Side-chain swaps in a nanobody against a phage tail protein

The target, a phage tail protein from Enterobacteriaceae: MANLTFSNNIKLSDFTLSSKSPQYSNQSWTGALIQRSTGVQWYTFNFTLNFNQRDRQEVLAFIAEYSQGKLFTIPLGHLSTYKGKQTGAVSVKNDVKRGVYKFTTASAQQLEVGTMIQFGNHKKIYQIVANTGTEVSIFPALQANIQANETVFYNGLVIEARLDVDNDFQMPVTNLVAITFKCTEVVR

The starting nanobody, numbered sequentially along the chain: DVQLVESGGGLVQPGGSLRLSCAYSGSIFYAFNVDWYRQAPGKERELVAGITTGTYGGADSTNYADSVKGRFTISRDSAKNTVYLQMNSLKPEDTAVYYCNALVWSGDRRRYYWGQGTQVTVSS

Computed backbone of the complex, before any changes:
């Protein structure tokens, strides 16, 4: 698993993040549409590499290395900048098993609903959907066990992902090149 | 591992200025955020200023406690792995031990690191 970096000749821009949460949908005998959550959620994102054609080899090497589903991790950057009221560390009070959708914090905290968070032991990004000050509900449910004293990151988030299989990697003939890559968060 | 070292504290008269430095070193892949906190005797530690590293063409983002807005300026020199706190128009109420705190990605881990602190004393 590799932290993704580019030289100064390759500028990364146009980082966009989308949440995917598919639902089951069925048609009843009467034709009514019935929808319910699958409980599964992941993020997708795009980013654009901007470079001069003379520097294309670094981008070609990136495509060659990662086009076969190799995982990478990158910072979410300003998309995960925390602007809320919480300051200081947040940690988990008790062990919590995979599949549970809430946890207790070791101390009172002020994290807002809608805040993206991560735990220290895995890179899945969760969103806070409720908070009592010590009990935090998340979506999706935990995808790994967490333990007492596990750090809860609400800033400095990263995303672990792979390139989507339907990317078009054709190199244009222009001197200034911009190529957009589609990526999907790893779900375990 | 990662180390944070504060410097630049000292004794200064009211109205004076100091520049604190927080140098971080070690195996650092990425520094997400560096904050300055302060703690006066008998008081709780409080956030003074923070700087979040800009990425993907974005500029660094700064924030300040209301008590220091307009007087303190936080800045970063990424080439030196150093964050500065320029403190102007200092008041006796600014007397405290100042700590830097960084959220750093080192190896496969993100961790908060604290410095040992530097004393700032404002008195005539």
């Amino acid at each position: 698993m590799a932290n993704l970096t580019f030289s100064n000749n390759i500028k990364l821009s146009d980082f966009t993040l989308s949440s995917k949460s598919p639902q089951y949908s069925n048609q009843s005998w009467t034709g009514a549409l019935i929808q319910r959550s699958t409980g599964v959620q992941w993020y997708t994102f795009n980013f654009t590499l901007n470079f001069n054609q003379r520097d294309r080899q670094e981008v070609l090497a990136f495509i060659a290395e990662y086009s076969q589903g190799k995982l990478f991790t990158i910072p979410l950057g300003h998309l995960s900048t925390y602007k809320g009221k919480q300051t200081g560390a947040v940690s988990v009070k008790n062990d919590v098993k995979r599949g549970v959708y809430k946890f207790t914090t070791a101390s009172a905290q002020q994290l807002e609903v809608g805040t993206m968070i991560q735990f220290g032991n895995h890179k899945k990004i969760y969103q806070i959907v409720a908070n009592t000050g010590t009990e935090v509900s998340i979506f999706p449910a935990l995808q790994a066990n967490i333990q007492a004293n596990e750090t809860v990151f609400y800033n400095g988030l990263v995303i672990e992902a792979r390139l989507d299989v339907d990317n078009d990697f054709q190199m244009p003939v222009t001197n200034l090149v911009a190529i957009t890559f589609k990526c999907t968060e790893v779900v375990r | 591992d990662v180390q944070l070292v504060e410097s630049g504290g000292g004794l200064v008269q009211p109205g004076g200025s100091l520049r604190l430095s927080c140098a971080y070193s070690g195996s650092i892949f990425y520094a997400f955020n560096v904050d300055w906190y302060r703690q006066a005797p008998g008081k709780e530690r409080e956030l003074v200023a923070g700087i979040t590293t800009g990425t993907y063409g974005g500029a660094d983002s700064t924030n300040y406690a209301d008590s220091v807005k307009g007087r303190f300026t936080i800045s970063r020199d990424s080439a030196k792995n150093t964050v500065y706190l320029q403190m102007n128009s200092l008041k006796p109420e600014d007397t405290a031990v100042y700590y830097c705190n960084a959220l750093v990605w080192s190896g496969d881990r993100r961790r908060y690191y604290w410095g040992q602190g530097t004393q700032v004393t404002v008195s005539s």

Nothing was measured at the bench, and all structures and effects on binding are a model's predictions.

Y30Q+R110W came out far behind the starting design in the prediction. The binder's Y30, in CDR1, had rested on target P75. R110, in CDR3, had hydrogen-bonded to target Q118 and the G156 backbone while lying against F153 and V158. The candidate could not be placed reliably on the target. Losing the ring at 30 or crowding a polar site with tryptophan could each have been responsible.

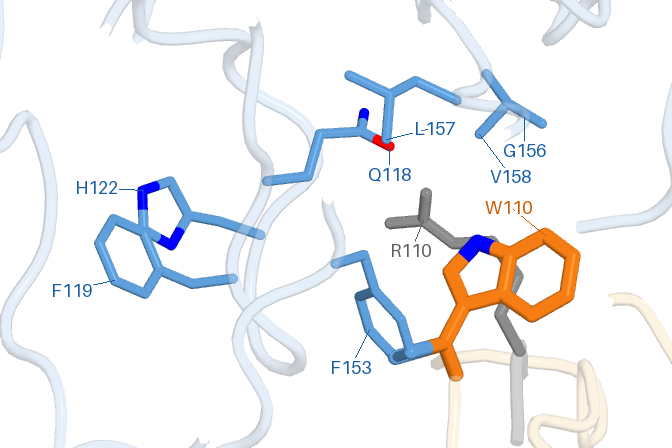
R110W near target Q118, F153, G156 and V158, with the old side chain gray, the new one orange and the target's residues blue. Dashes in these pictures mark polar contacts in a single prediction; a bond that most other predictions lack is treated as absent in the text.

T52G+T55L, both in CDR2, was predicted to boost binding and became the running best. Glycine gave up the threonine's contact with target T81, while L55 kept target G77 and also reached P75, whose nonpolar ring is a natural partner for leucine. Binder G107 gained a backbone hydrogen bond to target N3, although binder Y30 eased off P75 and S61 lost its bond to target K83. The leucine was a plausible source of the gain, but neither swap was tried alone.

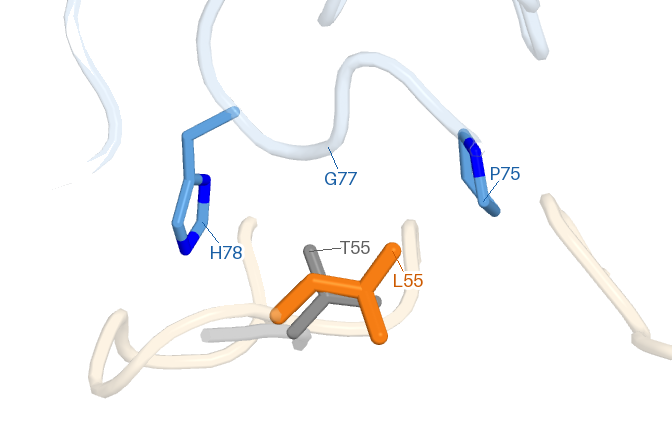
T55L beside target P75, G77 and H78.

Y56S+L103F was computed to be strongly unfavorable. In CDR2, Y56 had nestled among target L12, F15, I74, P75 and G77 and hydrogen-bonded to the P75 backbone. In CDR3, L103 had lain against target F153 and N155. No trustworthy pose emerged. Serine is far too short to fill the tyrosine's largely hydrophobic site, though the bulkier F103 may also have interfered.

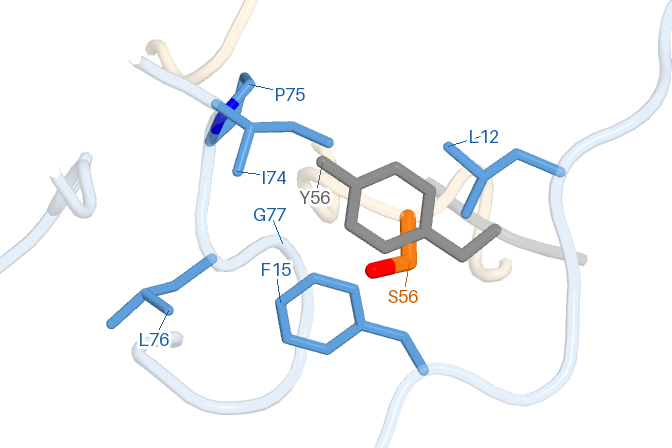
Y56S overlaid on the earlier pose, among target L12, F15, I74 and P75.

F32Y+G58I was expected to hurt considerably. The binder's F32, in CDR1, had packed against target P75, G156 and V158. Tyrosine instead hydrogen-bonded to G77, T81 and N155, keeping G156 but leaving P75 and V158. I58 reached target H78, where glycine had made no lasting contact, and binder Y30 returned to P75. The new hydroxyl may have drawn the ring off its hydrophobic seat, a loss the added hydrogen bonds would not necessarily repay.

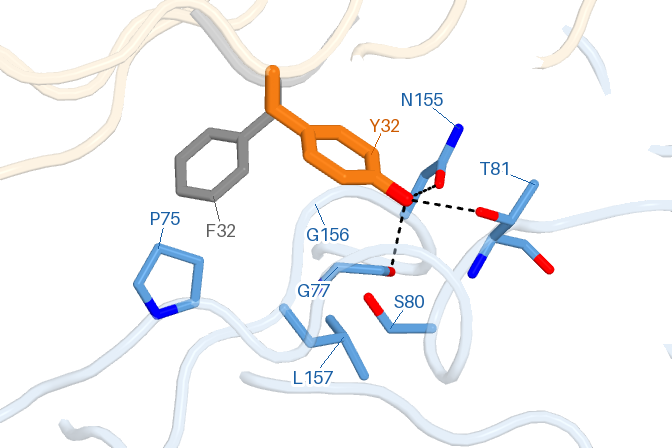
F32Y with target P75, G77, T81, N155 and G156.

With W105Q+R110H, predicted binding diminished sharply. The binder's W105, in CDR3, had spread across target N3, T73, I74, P75 and V158, a surface glutamine could hardly cover. Histidine probably lacked the reach and flexibility for arginine's bonds to target Q118 and G156. The placement became uncertain, so the two effects could not be separated.

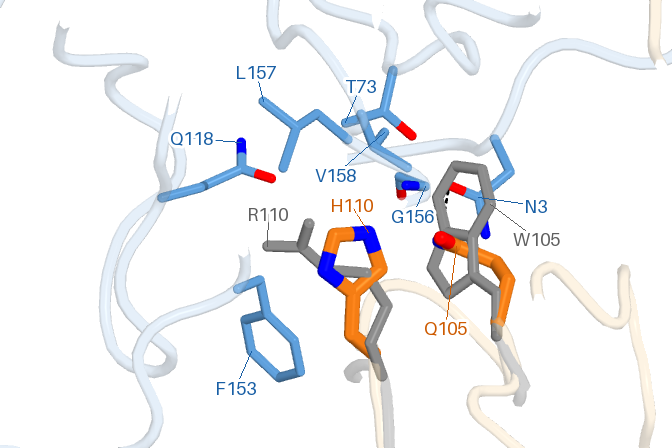
W105Q and R110H near target N3, T73, Q118, F153 and G156.

A59H+D108W fell well behind the running best in the prediction. Binder A59, in CDR2, had no steady partner, but D108, in CDR3, had formed a salt bridge with target K123. Tryptophan removed that charge pairing and added considerable bulk, which may explain why the model found no convincing pose. A cost from the histidine could not be excluded.

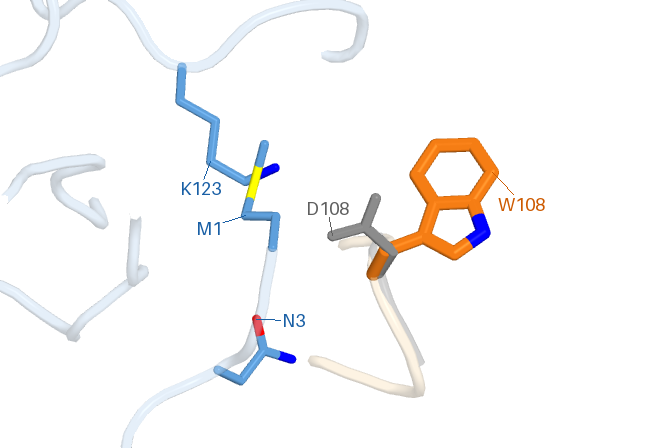
D108W near target M1, N3 and K123.

The computation judged G58L+L103F highly unfavorable. Binder G58 had offered no stable contact, whereas L103 had fitted against target F153 and N155, and the new complex was too uncertain to interpret. Both candidates carrying F103 had fared badly, suggesting that a rigid ring fitted there less well than leucine, although each also carried another swap.

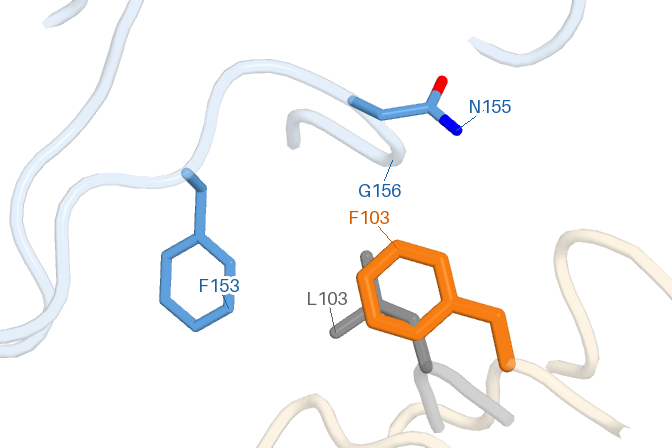
L103F beside target F153, N155 and G156.

Y30W+Y56F was predicted to diminish binding. W30 packed on target P75, which the tyrosine had only grazed in the running best. F56, lacking the hydroxyl, lost the bond to the P75 backbone and moved toward target T5 and F6, retaining L12 and I74 and forming a backbone hydrogen bond with L12. Binder L55 picked up target L12, F15 and L76, while binder Y37 and G107 lost their bonds to target G88 and N3. The rearrangement suggested that the hydroxyl had helped hold CDR2 in register.

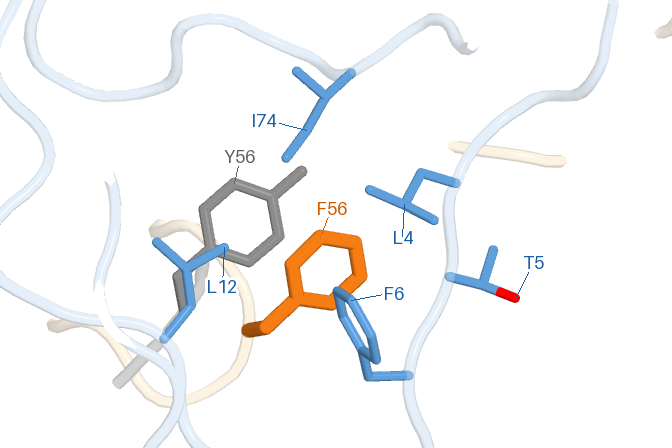
Y56F near target T5, F6, L12 and I74, with the old binder overlaid on the new pose.

G58E+R110Q came out ahead in the prediction and took over as the running best. E58 packed against target H78. Q110 let go of target V158 but preserved the F153 contact and the hydrogen bonds to Q118 and the G156 backbone, so that site evidently did not need a positive charge. Binder Y30 regained P75, and W105 hydrogen-bonded to target N3 while leaving T73 and P75. How the benefit divided between the swaps remained open.

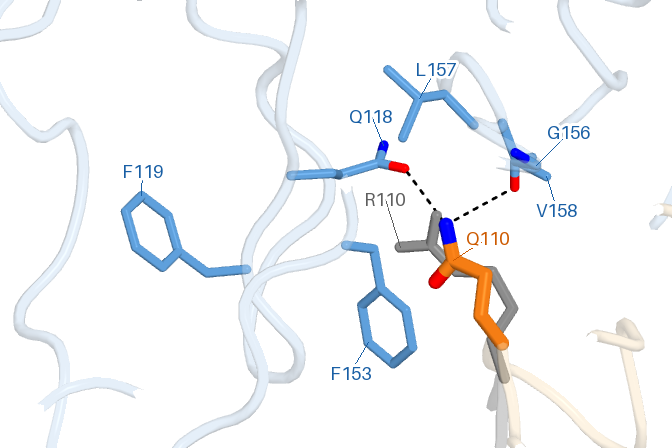
R110Q with target Q118, F153, G156 and V158.

N33S+Y56E was expected to hurt badly. Binder position 33, in CDR1, only brushed target N155 before and after. E56 abandoned the tyrosine's site at target L12, F15, P75 and G77 for a salt bridge with K11. Binder L55 also lost P75 and G77, and Q110 lost its bond to target G156. A carboxylate is costly to bury among nonpolar groups, and the salt bridge was apparently poor compensation.

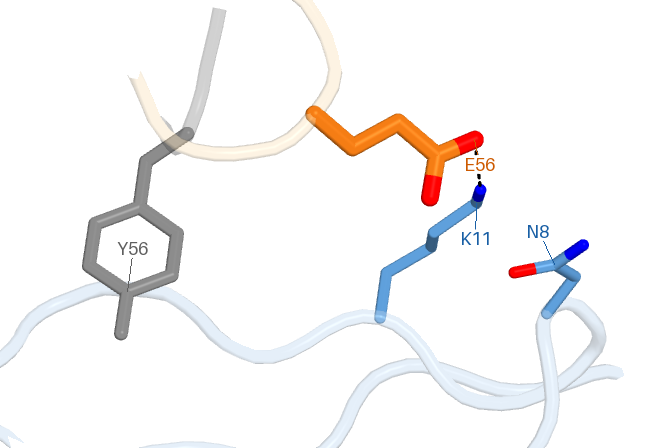
Y56E near target N8 and K11, with the old binder overlaid on the new pose.

A large drop in binding was predicted for N33T+Y56I. Binder T33 made the same glancing contact with target N155 as asparagine had. I56 packed on target K11 in place of the tyrosine's partners, and binder L55 slipped off P75. Hydrophobic character alone therefore seemed insufficient at 56, since isoleucine has neither the long flat ring nor the hydroxyl.

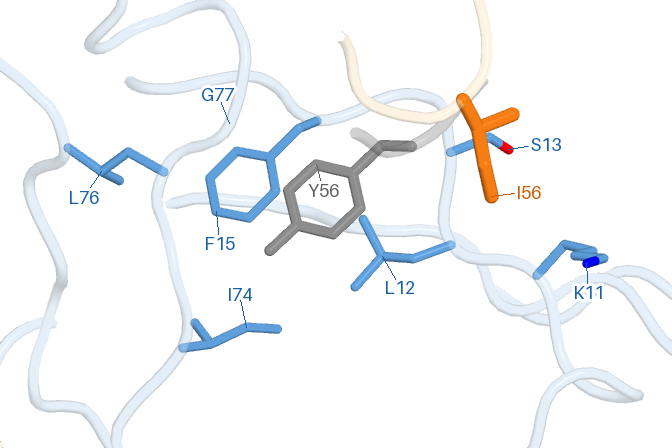
Y56I near target K11, L12, F15 and I74.

Y30N+F32L was computed to be very unfavorable. In the running best, Y30 lay on target P75 and hydrogen-bonded to the L4 backbone, while F32 spanned P75, G156 and V158. With both CDR1 rings replaced by smaller side chains, the model could not settle on a pose. Aromatic faces pack well against proline, so uncovering P75 was a likely cause.

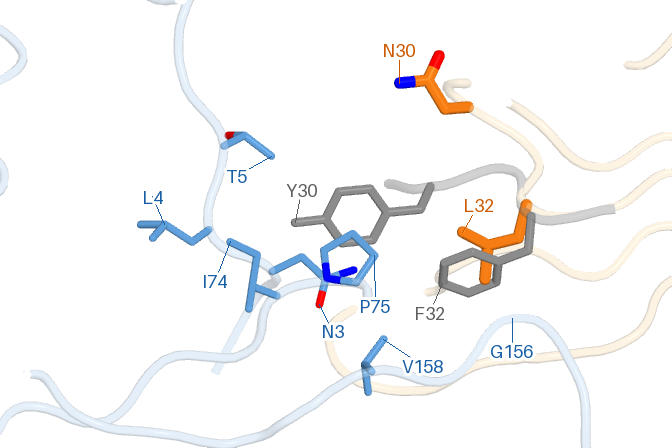
Y30N and F32L near target L4, P75, G156 and V158.

The prediction put Q110M+Y112H far behind. Methionine could not reproduce the glutamine's hydrogen bonds to target Q118 and G156, and histidine offered a smaller, more polar ring where Y112, in CDR3, had packed against target F153. Either could have weakened this patch, but no dependable pose was available to tell them apart.

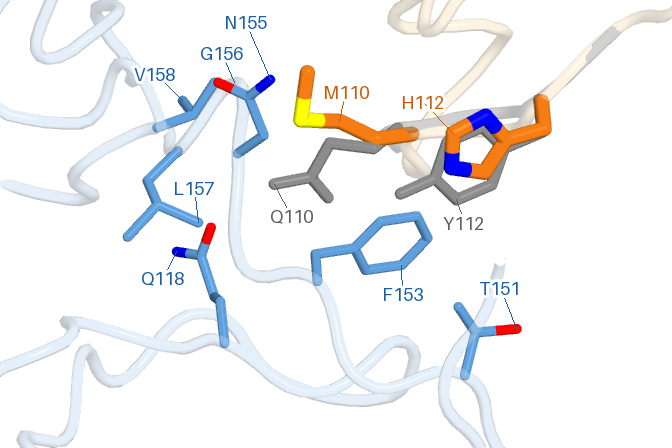
Q110M and Y112H overlaid on the earlier pose, near target Q118, F153 and G156.

Y30S+Q110I was likewise predicted to diminish binding greatly, and its placement was unreliable. Serine was presumably too small to take over the tyrosine's contacts with target L4 and P75, and isoleucine had no polar group for target Q118 or G156. The result fitted a preference for a long, flexible hydrogen-bond donor at binder position 110, though that position was never changed alone.

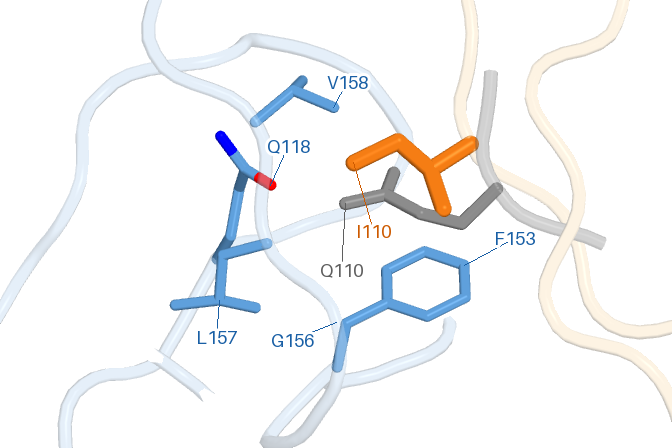
Q110I near target Q118, F153, G156 and V158.

G57D+E58D, in CDR2, was expected to hurt substantially. Where glycine had made no steady contact, D57 touched target K11 and S13 and formed a backbone hydrogen bond with L12, while D58 stayed against target H78. Binder W105 regained target T73, and Y56 lost G77. These contacts did not explain so large a setback. The loop may have needed glycine's conformational freedom beside Y56.

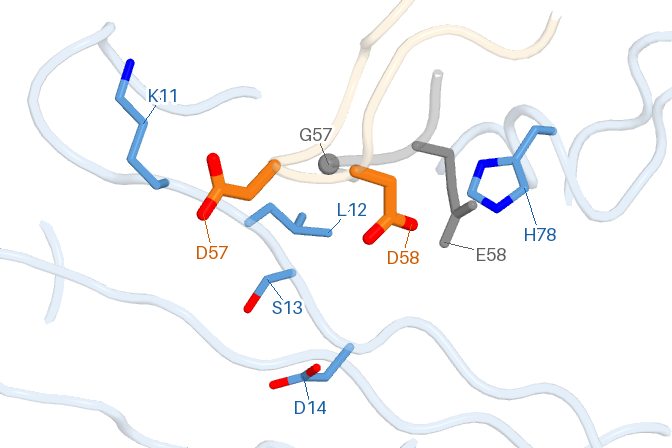
G57D and E58D near target K11, L12, S13 and H78.

A31L+R111Y was computed to be favorable and became the running best. Binder position 31, in CDR1, had no steady target contact with either side chain, and position 111, in CDR3, only skimmed target F153 in both forms. Elsewhere, binder Y30 gained packing on target N3 and A59 formed a backbone hydrogen bond with H78, while L55 lost G77. Direct contacts did not account for the gain, which may have come from subtle reshaping of the loops.

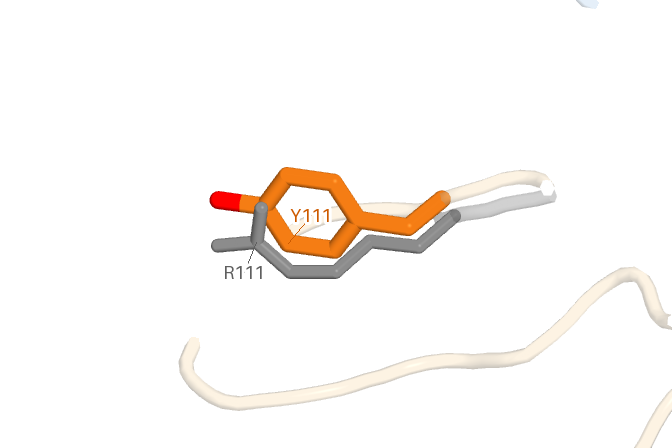
R111Y, with no target residue near enough to be drawn.

That candidate was the best overall, carrying A31L+T52G+T55L+G58E+R110Q+R111Y. It came out far ahead of the start in the prediction, with a confidently modelled interface.

Its sequence: DVQLVESGGGLVQPGGSLRLSCAYSGSIFYLFNVDWYRQAPGKERELVAGIGTGLYGEADSTNYADSVKGRFTISRDSAKNTVYLQMNSLKPEDTAVYYCNALVWSGDRQYYYWGQGTQVTVSS

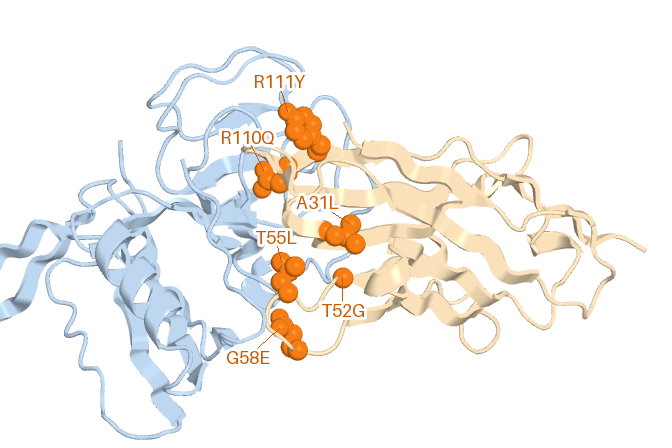
The final complex, with the target pale blue, the binder pale orange and the side chains that differ from the start as orange spheres.

The predictions favored a binder that covered the surface around target P75 with rings and nonpolar side chains. That meant tyrosine at binder position 30, phenylalanine at 32 reaching target V158, leucine at 55 and, most consistently, tyrosine at 56, packing near target L12 and bonding to the P75 backbone. Around target F153, they favored leucine at 103, tyrosine at 112 and a long, flexible donor at 110, glutamine or arginine, to meet target Q118 and G156. The best design also kept W105 against target N3 and V158, D108 by K123, E58 by H78 and a flexible glycine at 57, with framework Y37 and L47 meeting target G88 and T87.

Because the swaps came in pairs, these individual preferences remained inferences. The predictions argued against shrinking the interface aromatics, replacing Y56, putting phenylalanine at 103, placing rings or nonpolar side chains at 110, and trading established hydrophobic packing for new hydrogen bonds or a salt bridge.